The target is a methylated-DNA--protein-cysteine methyltransferase from Youngiibacter, or possibly one domain of it. Enzymes of this family repair DNA by moving an alkyl group from a damaged base onto one of their own cysteines.

Target sequence: MKEAAVIKSNLGNIELEAEDGALTGLAFTSKPLEAPPAGSVLEEAARQLDEYFKGQRKEFTIPLAPHGTSFQERVWKELLNIPYGEAISYGELARRCDNPNAARAIGGAVGKNPIGVIIPCHRIISGDGTLGGYTGGTDFKKLLLKLEGVTWKQAD

The site spans a strand around target Phe28, loops around Pro114 and Gly136, and helices bearing Lys112, Asp139 and Phe140. The binder is a 123-residue nanobody, numbered sequentially rather than by an antibody scheme.

Starting binder: QVQLVESGGGLVQAGGSLRLSCTASGRTSDIYDMAWFRQAPGKERDRVSAIRWKGGKTWYHDSVKGRFTISRDNAKNTVYLQMNSLKPEDTAVYYCAAREKFRLGDTKDYDYWGQGTQVTVSS

In silico complex, binder last:
Amino acid sequence: MKEAAVIKSNLGNIELEAEDGALTGLAFTSKPLEAPPAGSVLEEAARQLDEYFKGQRKEFTIPLAPHGTSFQERVWKELLNIPYGEAISYGELARRCDNPNAARAIGGAVGKNPIGVIIPCHRIISGDGTLGGYTGGTDFKKLLLKLEGVTWKQAD
Amino acid sequence: QVQLVESGGGLVQAGGSLRLSCTASGRTSDIYDMAWFRQAPGKERDRVSAIRWKGGKTWYHDSVKGRFTISRDNAKNTVYLQMNSLKPEDTAVYYCAAREKFRLGDTKDYDYWGQGTQVTVSS
Repeated sequence: MKEAAVIKSNLGNIELEAEDGALTGLAFTSKPLEAPPAGSVLEEAARQLDEYFKGQRKEFTIPLAPHGTSFQERVWKELLNIPYGEAISYGELARRCDNPNAARAIGGAVGKNPIGVIIPCHRIISGDGTLGGYTGGTDFKKLLLKLEGVTWKQAD
Repeated sequence: QVQLVESGGGLVQAGGSLRLSCTASGRTSDIYDMAWFRQAPGKERDRVSAIRWKGGKTWYHDSVKGRFTISRDNAKNTVYLQMNSLKPEDTAVYYCAAREKFRLGDTKDYDYWGQGTQVTVSS
């Protein structure tokens, strides 16, 4: 069973998608609000996201089912191992995925993360300590990292 | 179900200006943001600027900050890219793109694309 909802956040409206009781997507949208079904995984995800944005939650317990290639899914699994308030480099992520020479391919998989925020792609920074690439603008990444108490090196 | 039509490309001398236009038609109320991309020969397509459909917040690649301005005419469903102080390095095919939603981490996942318009800056 596929479900969707649109919830409010301090970063704008978020569309959540789920399939068979597991979250499959998180995206920012201009769509109007649409309440999650009562008792659904989307309702619980909305509650946990609200707590996270308020600084009250550091870990999510939502069942996740992101769909991708085996390589992408391995990368997303390793992202989930990065604790709240920490950041690592693309090179370190590549090593954790047993692909130490594949930092560019790792970056591609990070960019295809379908469940941003909950799968914490914002916790990946460049090897020199700067923010690195982050689609949709570094403002979202900065806000998430500041919320988590992570500092970074300014590029200029 | 969004169609994008670019115009305004051409040949210009270094230091000159051009204004690109992109008119959106169809289900424009669902657009999250619109962007201008460019692709020089042998290079990957890179995002140059973007504008939120709602609220109008803008973003610029560092290579064009201070020289390019993105704007939107609400009444005409048109996005403009004003390009000033053009350099030969700005030579590329420029594409208008739109997306209905944004996933963190993805700079190139746009749903709708125009056909592109050539900008050539001679020295």

All structures and outcomes here are computed, not measured. Each candidate makes swaps in the binder and is compared with the working design, the best so far, which is initially the starting binder.

## Candidate 1

With valine in place of Ile31, isoleucine in place of Arg52 and Arg103, and serine in place of Phe102, the target is predicted to be engaged less well than by the working design. The binder shifts to a different pose. CDR3 position 102 gives up its backbone pairing with target Phe28 and its packing on Phe140, while position 103 loses its salt bridge to target Glu17.

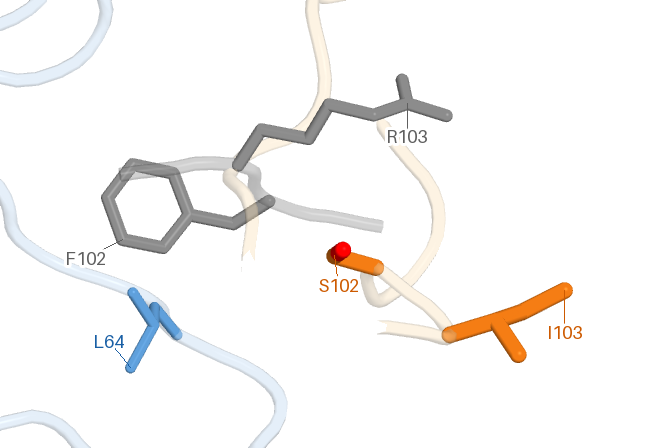
Serine in place of Phe102 and isoleucine in place of Arg103 near target Leu64, old binder overlaid on the new pose, with old side chains gray, new ones orange and target residues blue. Each close-up shows one of several predicted models, with close polar atoms joined by dashes; a bond that most other predictions lack is treated as absent in the text.

## Candidate 2

Carrying phenylalanine in place of Lys101, tyrosine in place of Phe102 and Thr107, and histidine in place of Asp106, the binder is predicted to be far weaker. No reliable pose emerges. These CDR3 swaps remove the charges that pair binder Lys101 with target Glu15 and Glu17, and binder Asp106 with target Lys112, which may contribute.

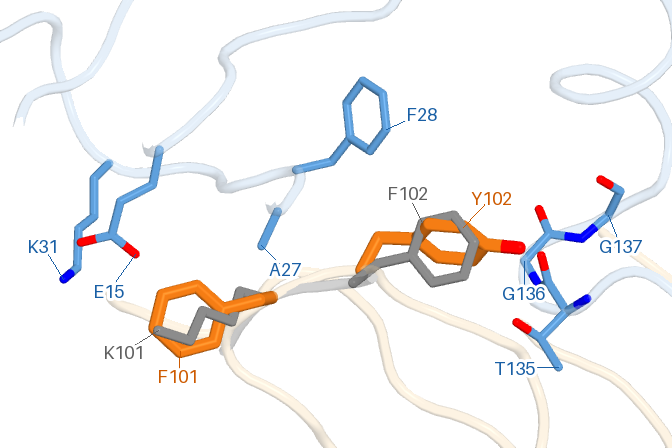
Tyrosine in place of Phe102 and phenylalanine in place of Lys101, overlaid on the earlier pose near target Glu15, Phe28 and Gly137.

## Candidate 3

The predicted effect of leucine in place of Phe102, phenylalanine in place of Leu104, alanine in place of Gly105 and serine in place of Asp106 is a large reduction in binding. The model cannot place the binder with confidence. Binder Leu104 normally fits against target Gly116, Val117, Cys121 and Phe140, where a rigid ring may be too bulky.

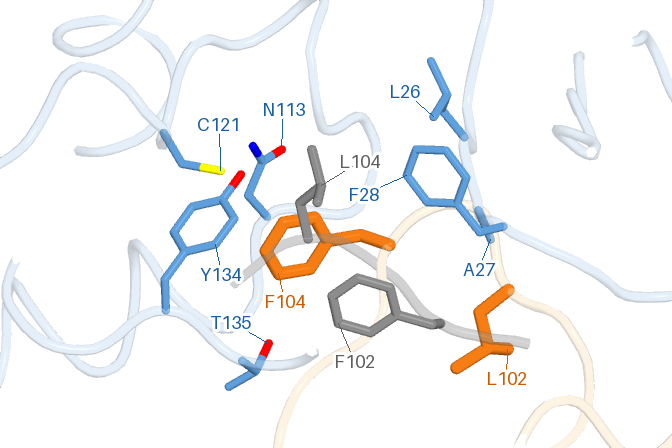
Phenylalanine in place of Leu104 and leucine in place of Phe102, overlaid on the earlier pose near target Phe28 and Cys121.

## Candidate 4

Computationally, the binder with tyrosine in place of both Asp30 and Phe102 binds favorably compared with the working design. In CDR1, Tyr30 rests on target Lys31 and Pro32, where aspartate made no lasting contact. Binder Tyr102 keeps the contacts with target Phe28 and Phe140 and adds a hydrogen bond to the Gly137 backbone, plausibly through its hydroxyl.

Binder Arg52 also gains a salt bridge to target Asp139, though binder Asp106 loses its bridge to target Lys112. Neither swap can be credited alone, and both carry forward.

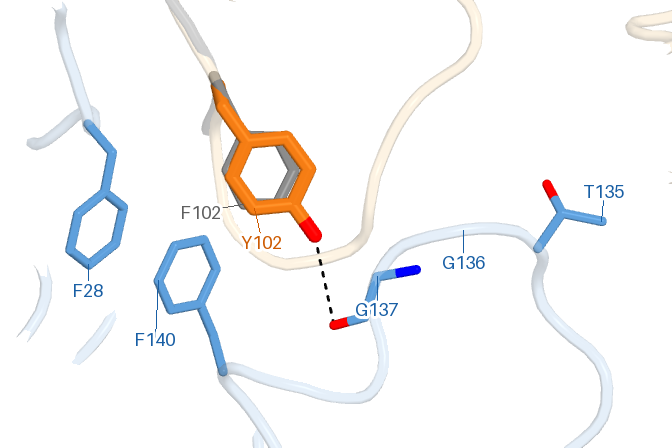
Tyrosine in place of Phe102, with target Phe28, Gly137 and Phe140.

## Candidate 5

Owing to leucine in place of Ile31, lysine in place of Glu100, tryptophan in place of Lys101 and glutamate in place of Asp109, the modelled complex weakens sharply. Its pose is uncertain. As in candidate 2, an aromatic ring replaces the binder lysine that pairs with target Glu15 and Glu17, suggesting that this acidic patch prefers a positive partner.

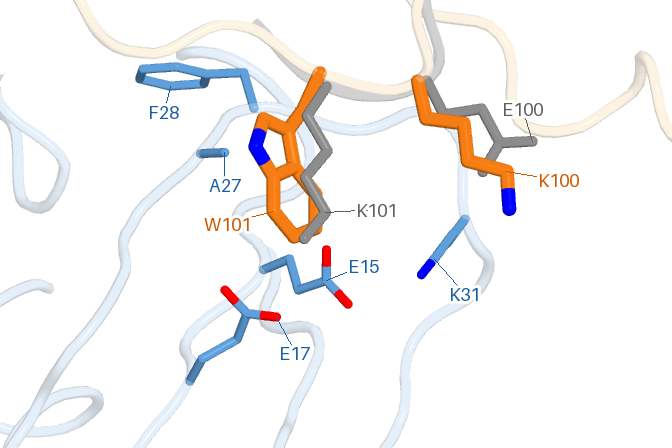
Tryptophan in place of Lys101 and lysine in place of Glu100, overlaid on the earlier pose near target Glu15, Glu17 and Phe28.

## Candidate 6

With phenylalanine in place of Tyr32, serine in place of Trp59, leucine in place of Arg103 and glutamate in place of Lys108, predicted engagement of the target intensifies. Binder Phe32 keeps its packing on target Phe28 and Thr29 and also reaches Phe140, a nonpolar setting that may suit a ring without a hydroxyl.

Binder Ser59 and Leu103 touch the target more lightly than their predecessors, and Glu108 makes no lasting contact. Binder Arg52 and Tyr102 both gain hydrogen bonds to the target Gly136 backbone, perhaps using room vacated by the tryptophan, while binder Lys101 loses its bridge to target Glu15. All four swaps join the working design.

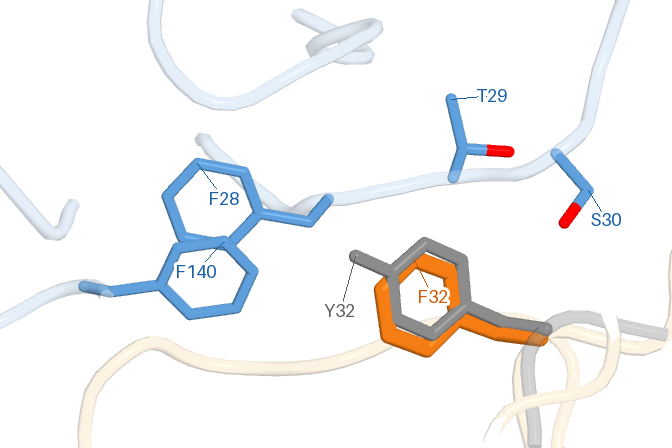
Phenylalanine in place of Tyr32, with target Phe28, Thr29 and Phe140.

## Candidate 7

With arginine in place of Gly55 and serine in place of Thr107, the target is predicted to be engaged far less well. CDR2 position 55 stays off the target either way. Binder Thr107 lies against target Gly111 and Lys112, but serine, a methyl group smaller, loses this contact. The hydrogen bonds from binder Arg52 and Tyr102 to target Gly136 also disappear, so the disturbance spreads.

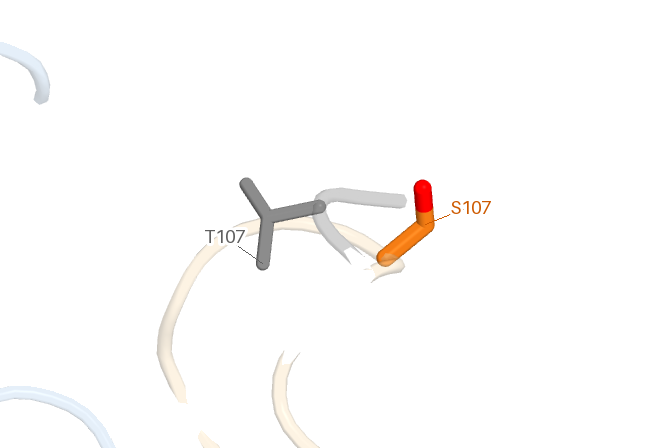
Serine in place of Thr107, old binder overlaid on the new pose, with no target residue close enough to draw.

## Candidate 8

Carrying tryptophan in place of Phe32, proline in place of Lys57, isoleucine in place of Leu103 and asparagine in place of Gly105, the binder is expected to be much weaker. Binder Trp32 keeps the same partners, while position 57 moves from target Asp139 to Gly137. Binder Arg52 loses its hold on target Gly136, Asp139 and Phe140, possibly because proline reshapes CDR2 or the larger ring crowds it.

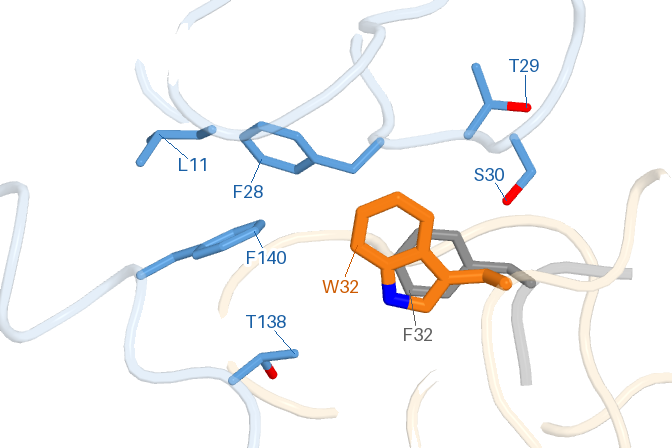
Tryptophan in place of Phe32, with target Phe28, Thr29 and Phe140.

## Candidate 9

The computed effect of glutamate in place of Arg52, arginine in place of Gly55, phenylalanine in place of Tyr102 and proline in place of Leu103 is a steep reduction in binding. Binder Glu52 loses the arginine's contacts, as might be expected of an acid near target Asp139. Binder Phe102 still pairs with the target Phe28 backbone but has no hydroxyl to offer Gly136 and Gly137.

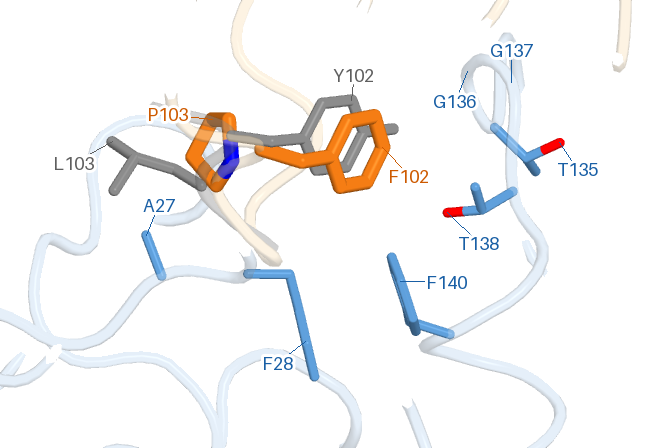
Phenylalanine in place of Tyr102 and proline in place of Leu103, with target Phe28, Gly136 and Phe140.

## Candidate 10

Computationally, the binder with tyrosine in place of Phe32, glutamate in place of Arg52, phenylalanine in place of Tyr102 and histidine in place of Leu103 binds very unfavorably compared with the working design. No dependable pose is found. Binder Tyr32 and Phe102 both appear in the starting complex, so suspicion falls more on the charge reversal at position 52 or the histidine.

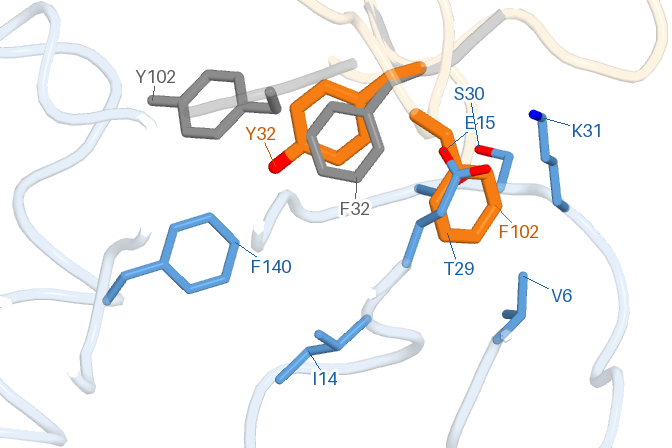
Phenylalanine in place of Tyr102 and tyrosine in place of Phe32, overlaid on the earlier pose near target Thr29 and Phe140.

## Candidate 11

Owing to asparagine in place of Glu100 and valine in place of Asp106, the predicted complex weakens greatly. Binder position 100 only grazes the target before and after. Binder Asp106 hydrogen-bonds to the target Gly136 backbone, whereas the nonpolar valine rests on Gly111. Binder Arg52 and Tyr102 lose their Gly136 bonds too, suggesting an interdependent network. Binder Lys57 takes over the salt bridge to target Asp139, apparently without compensating.

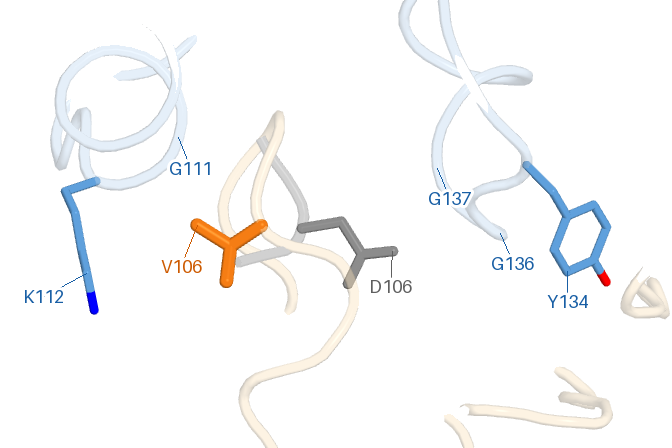
Valine in place of Asp106, with target Gly111, Lys112 and Gly136.

## Candidate 12

With valine in place of Tyr30 and Asp109, alanine in place of Leu104 and asparagine in place of Gly105, modelled engagement wanes sharply. The binder finds no convincing pose. Alanine is probably too small to fill binder Leu104's space among target Phe28, Cys121, Phe140 and Leu144, and valine cannot form binder Asp109's salt bridge to target Lys112.

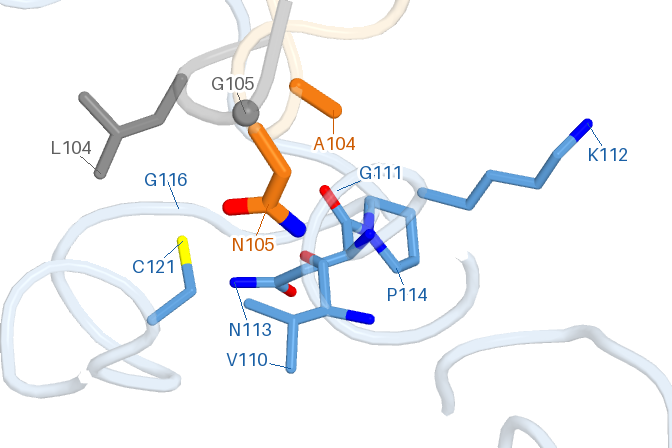
Alanine in place of Leu104 and asparagine in place of Gly105, overlaid on the earlier pose near target Gly111, Gly116 and Cys121.

## Candidate 13

With tryptophan in place of Arg52, arginine in place of Lys57, and isoleucine in place of Gly105 and Asp106, the target is predicted to be engaged much more poorly. The pose is unresolved. The swaps remove two binder side chains that bond to target Gly136 and add bulk beside target Gly111, either of which could contribute.

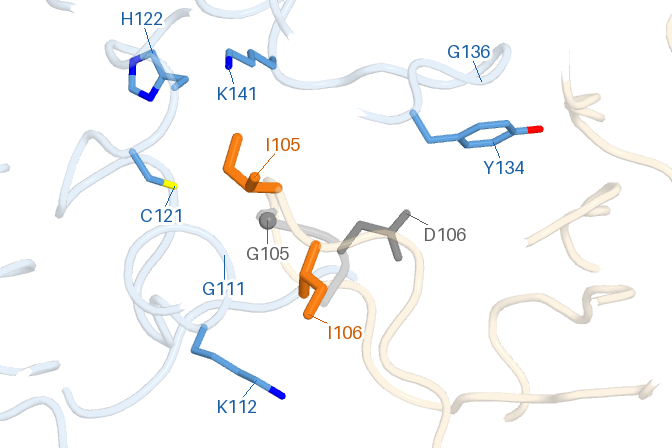
Isoleucine in place of Asp106 and Gly105, with target Gly111, Cys121 and Gly136.

## Candidate 14

Carrying glutamate in place of Arg52, phenylalanine in place of Tyr102, threonine in place of Leu103 and serine in place of Thr107, the binder is predicted to be far weaker. As in candidate 9, binder positions 52, 102 and 106 all lose their hydrogen bonds to target Gly136. Binder Ser107 keeps contact with target Lys112 but not Gly111.

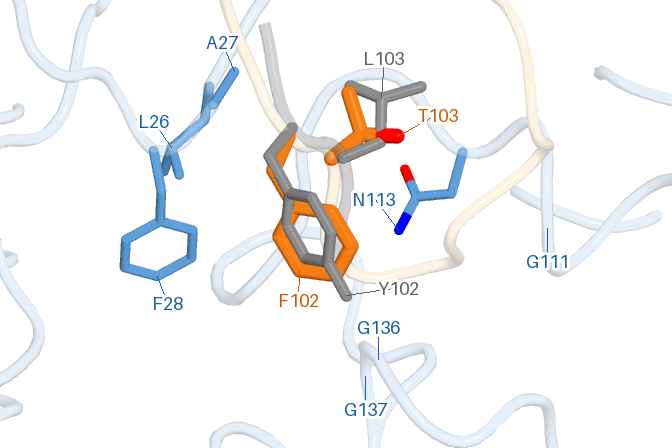
Phenylalanine in place of Tyr102 and threonine in place of Leu103, with target Phe28, Gly136 and Gly137.

## Candidate 15

The predicted effect of valine in place of Tyr102 and proline in place of Leu104 is a large drop in binding. Binder Val102 keeps the backbone pairing with target Phe28 but loses the packing on it and the bonds to Gly136 and Gly137. Binder Pro104 no longer reaches target Cys121, Phe140 or Leu144. Both side chains seem too short, and the salt bridges from binder Arg52 and Lys101 also go.

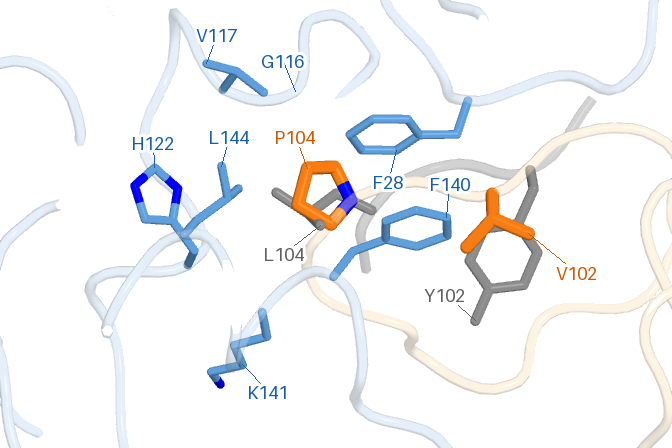
Proline in place of Leu104 and valine in place of Tyr102, with target Phe28, Gly116, Phe140 and Leu144.

## Candidate 16

Computationally, the binder with threonine in place of Ser29, serine in place of Glu100, asparagine in place of Lys101 and histidine in place of Leu104 binds far less favorably. No trustworthy pose results. Likely causes include losing binder Lys101's salt bridge to target Glu17 and putting a polar ring into binder Leu104's hydrophobic pocket.

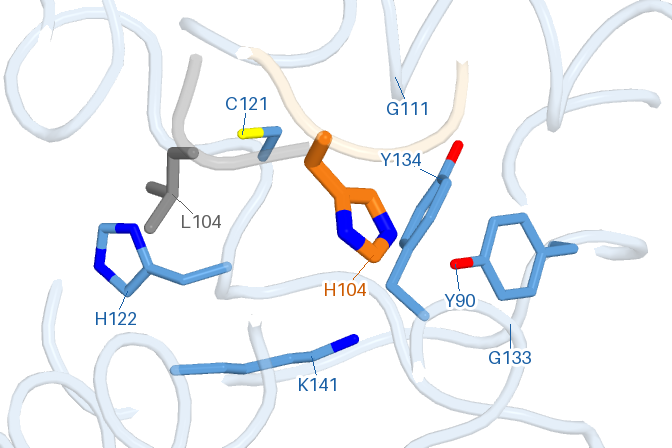
Histidine in place of Leu104, overlaid on the earlier pose near target Cys121, His122 and Tyr134.

## Candidate 17

Owing to histidine in place of Tyr102 and phenylalanine in place of Leu103, the modelled complex weakens. Binder His102 keeps the contacts with target Phe28 and Phe140 but not the bonds to Gly136 and Gly137. Binder Phe103 packs on target Leu26, Ala27 and Pro114, which leucine only brushes, and binder Lys101 regains its bridge to target Glu15. These gains apparently do not offset the lost bonds.

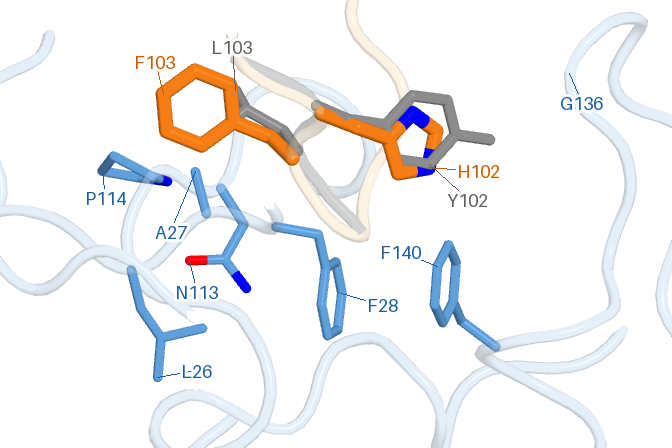
Histidine in place of Tyr102 and phenylalanine in place of Leu103, with target Ala27, Phe28, Pro114 and Gly136.

## What the target wants

The best design overall is candidate 6, which adds its four swaps to the two from candidate 4. It is predicted to bind far better than the starting binder, with a confidently modelled interface.

Final binder: QVQLVESGGGLVQAGGSLRLSCTASGRTSYIFDMAWFRQAPGKERDRVSAIRWKGGKTSYHDSVKGRFTISRDNAKNTVYLQMNSLKPEDTAVYYCAAREKYLLGDTEDYDYWGQGTQVTVSS

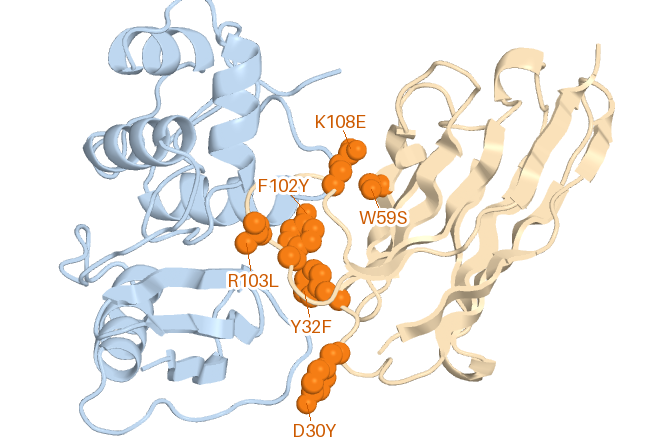
The final complex, with the target pale blue, the binder pale orange and side chains that differ from the start as orange spheres.

Because swaps always come in groups, single-position preferences are inferences. The predictions favor a nonpolar core of binder Phe32, Tyr102 and Leu104 around target Phe28 and Phe140, with Tyr102 also pairing with the target strand backbone. Beside it, they favor binder Arg52, Tyr102 and Asp106 as hydrogen-bond partners for the target Gly136 backbone.

At the edges, they favor positive binder residues at 52 and 101, facing target Asp139 and Glu17, and binder Asp109 facing target Lys112. Binder Tyr30 and Thr107 add packing on target Lys31 and Lys112, respectively.

The predictions argue against an acid at binder position 52, losing the charge at 101 or the hydroxyl at 102, replacing Leu104 with a smaller or ring-shaped residue, enlarging Gly105, and making position 106 nonpolar.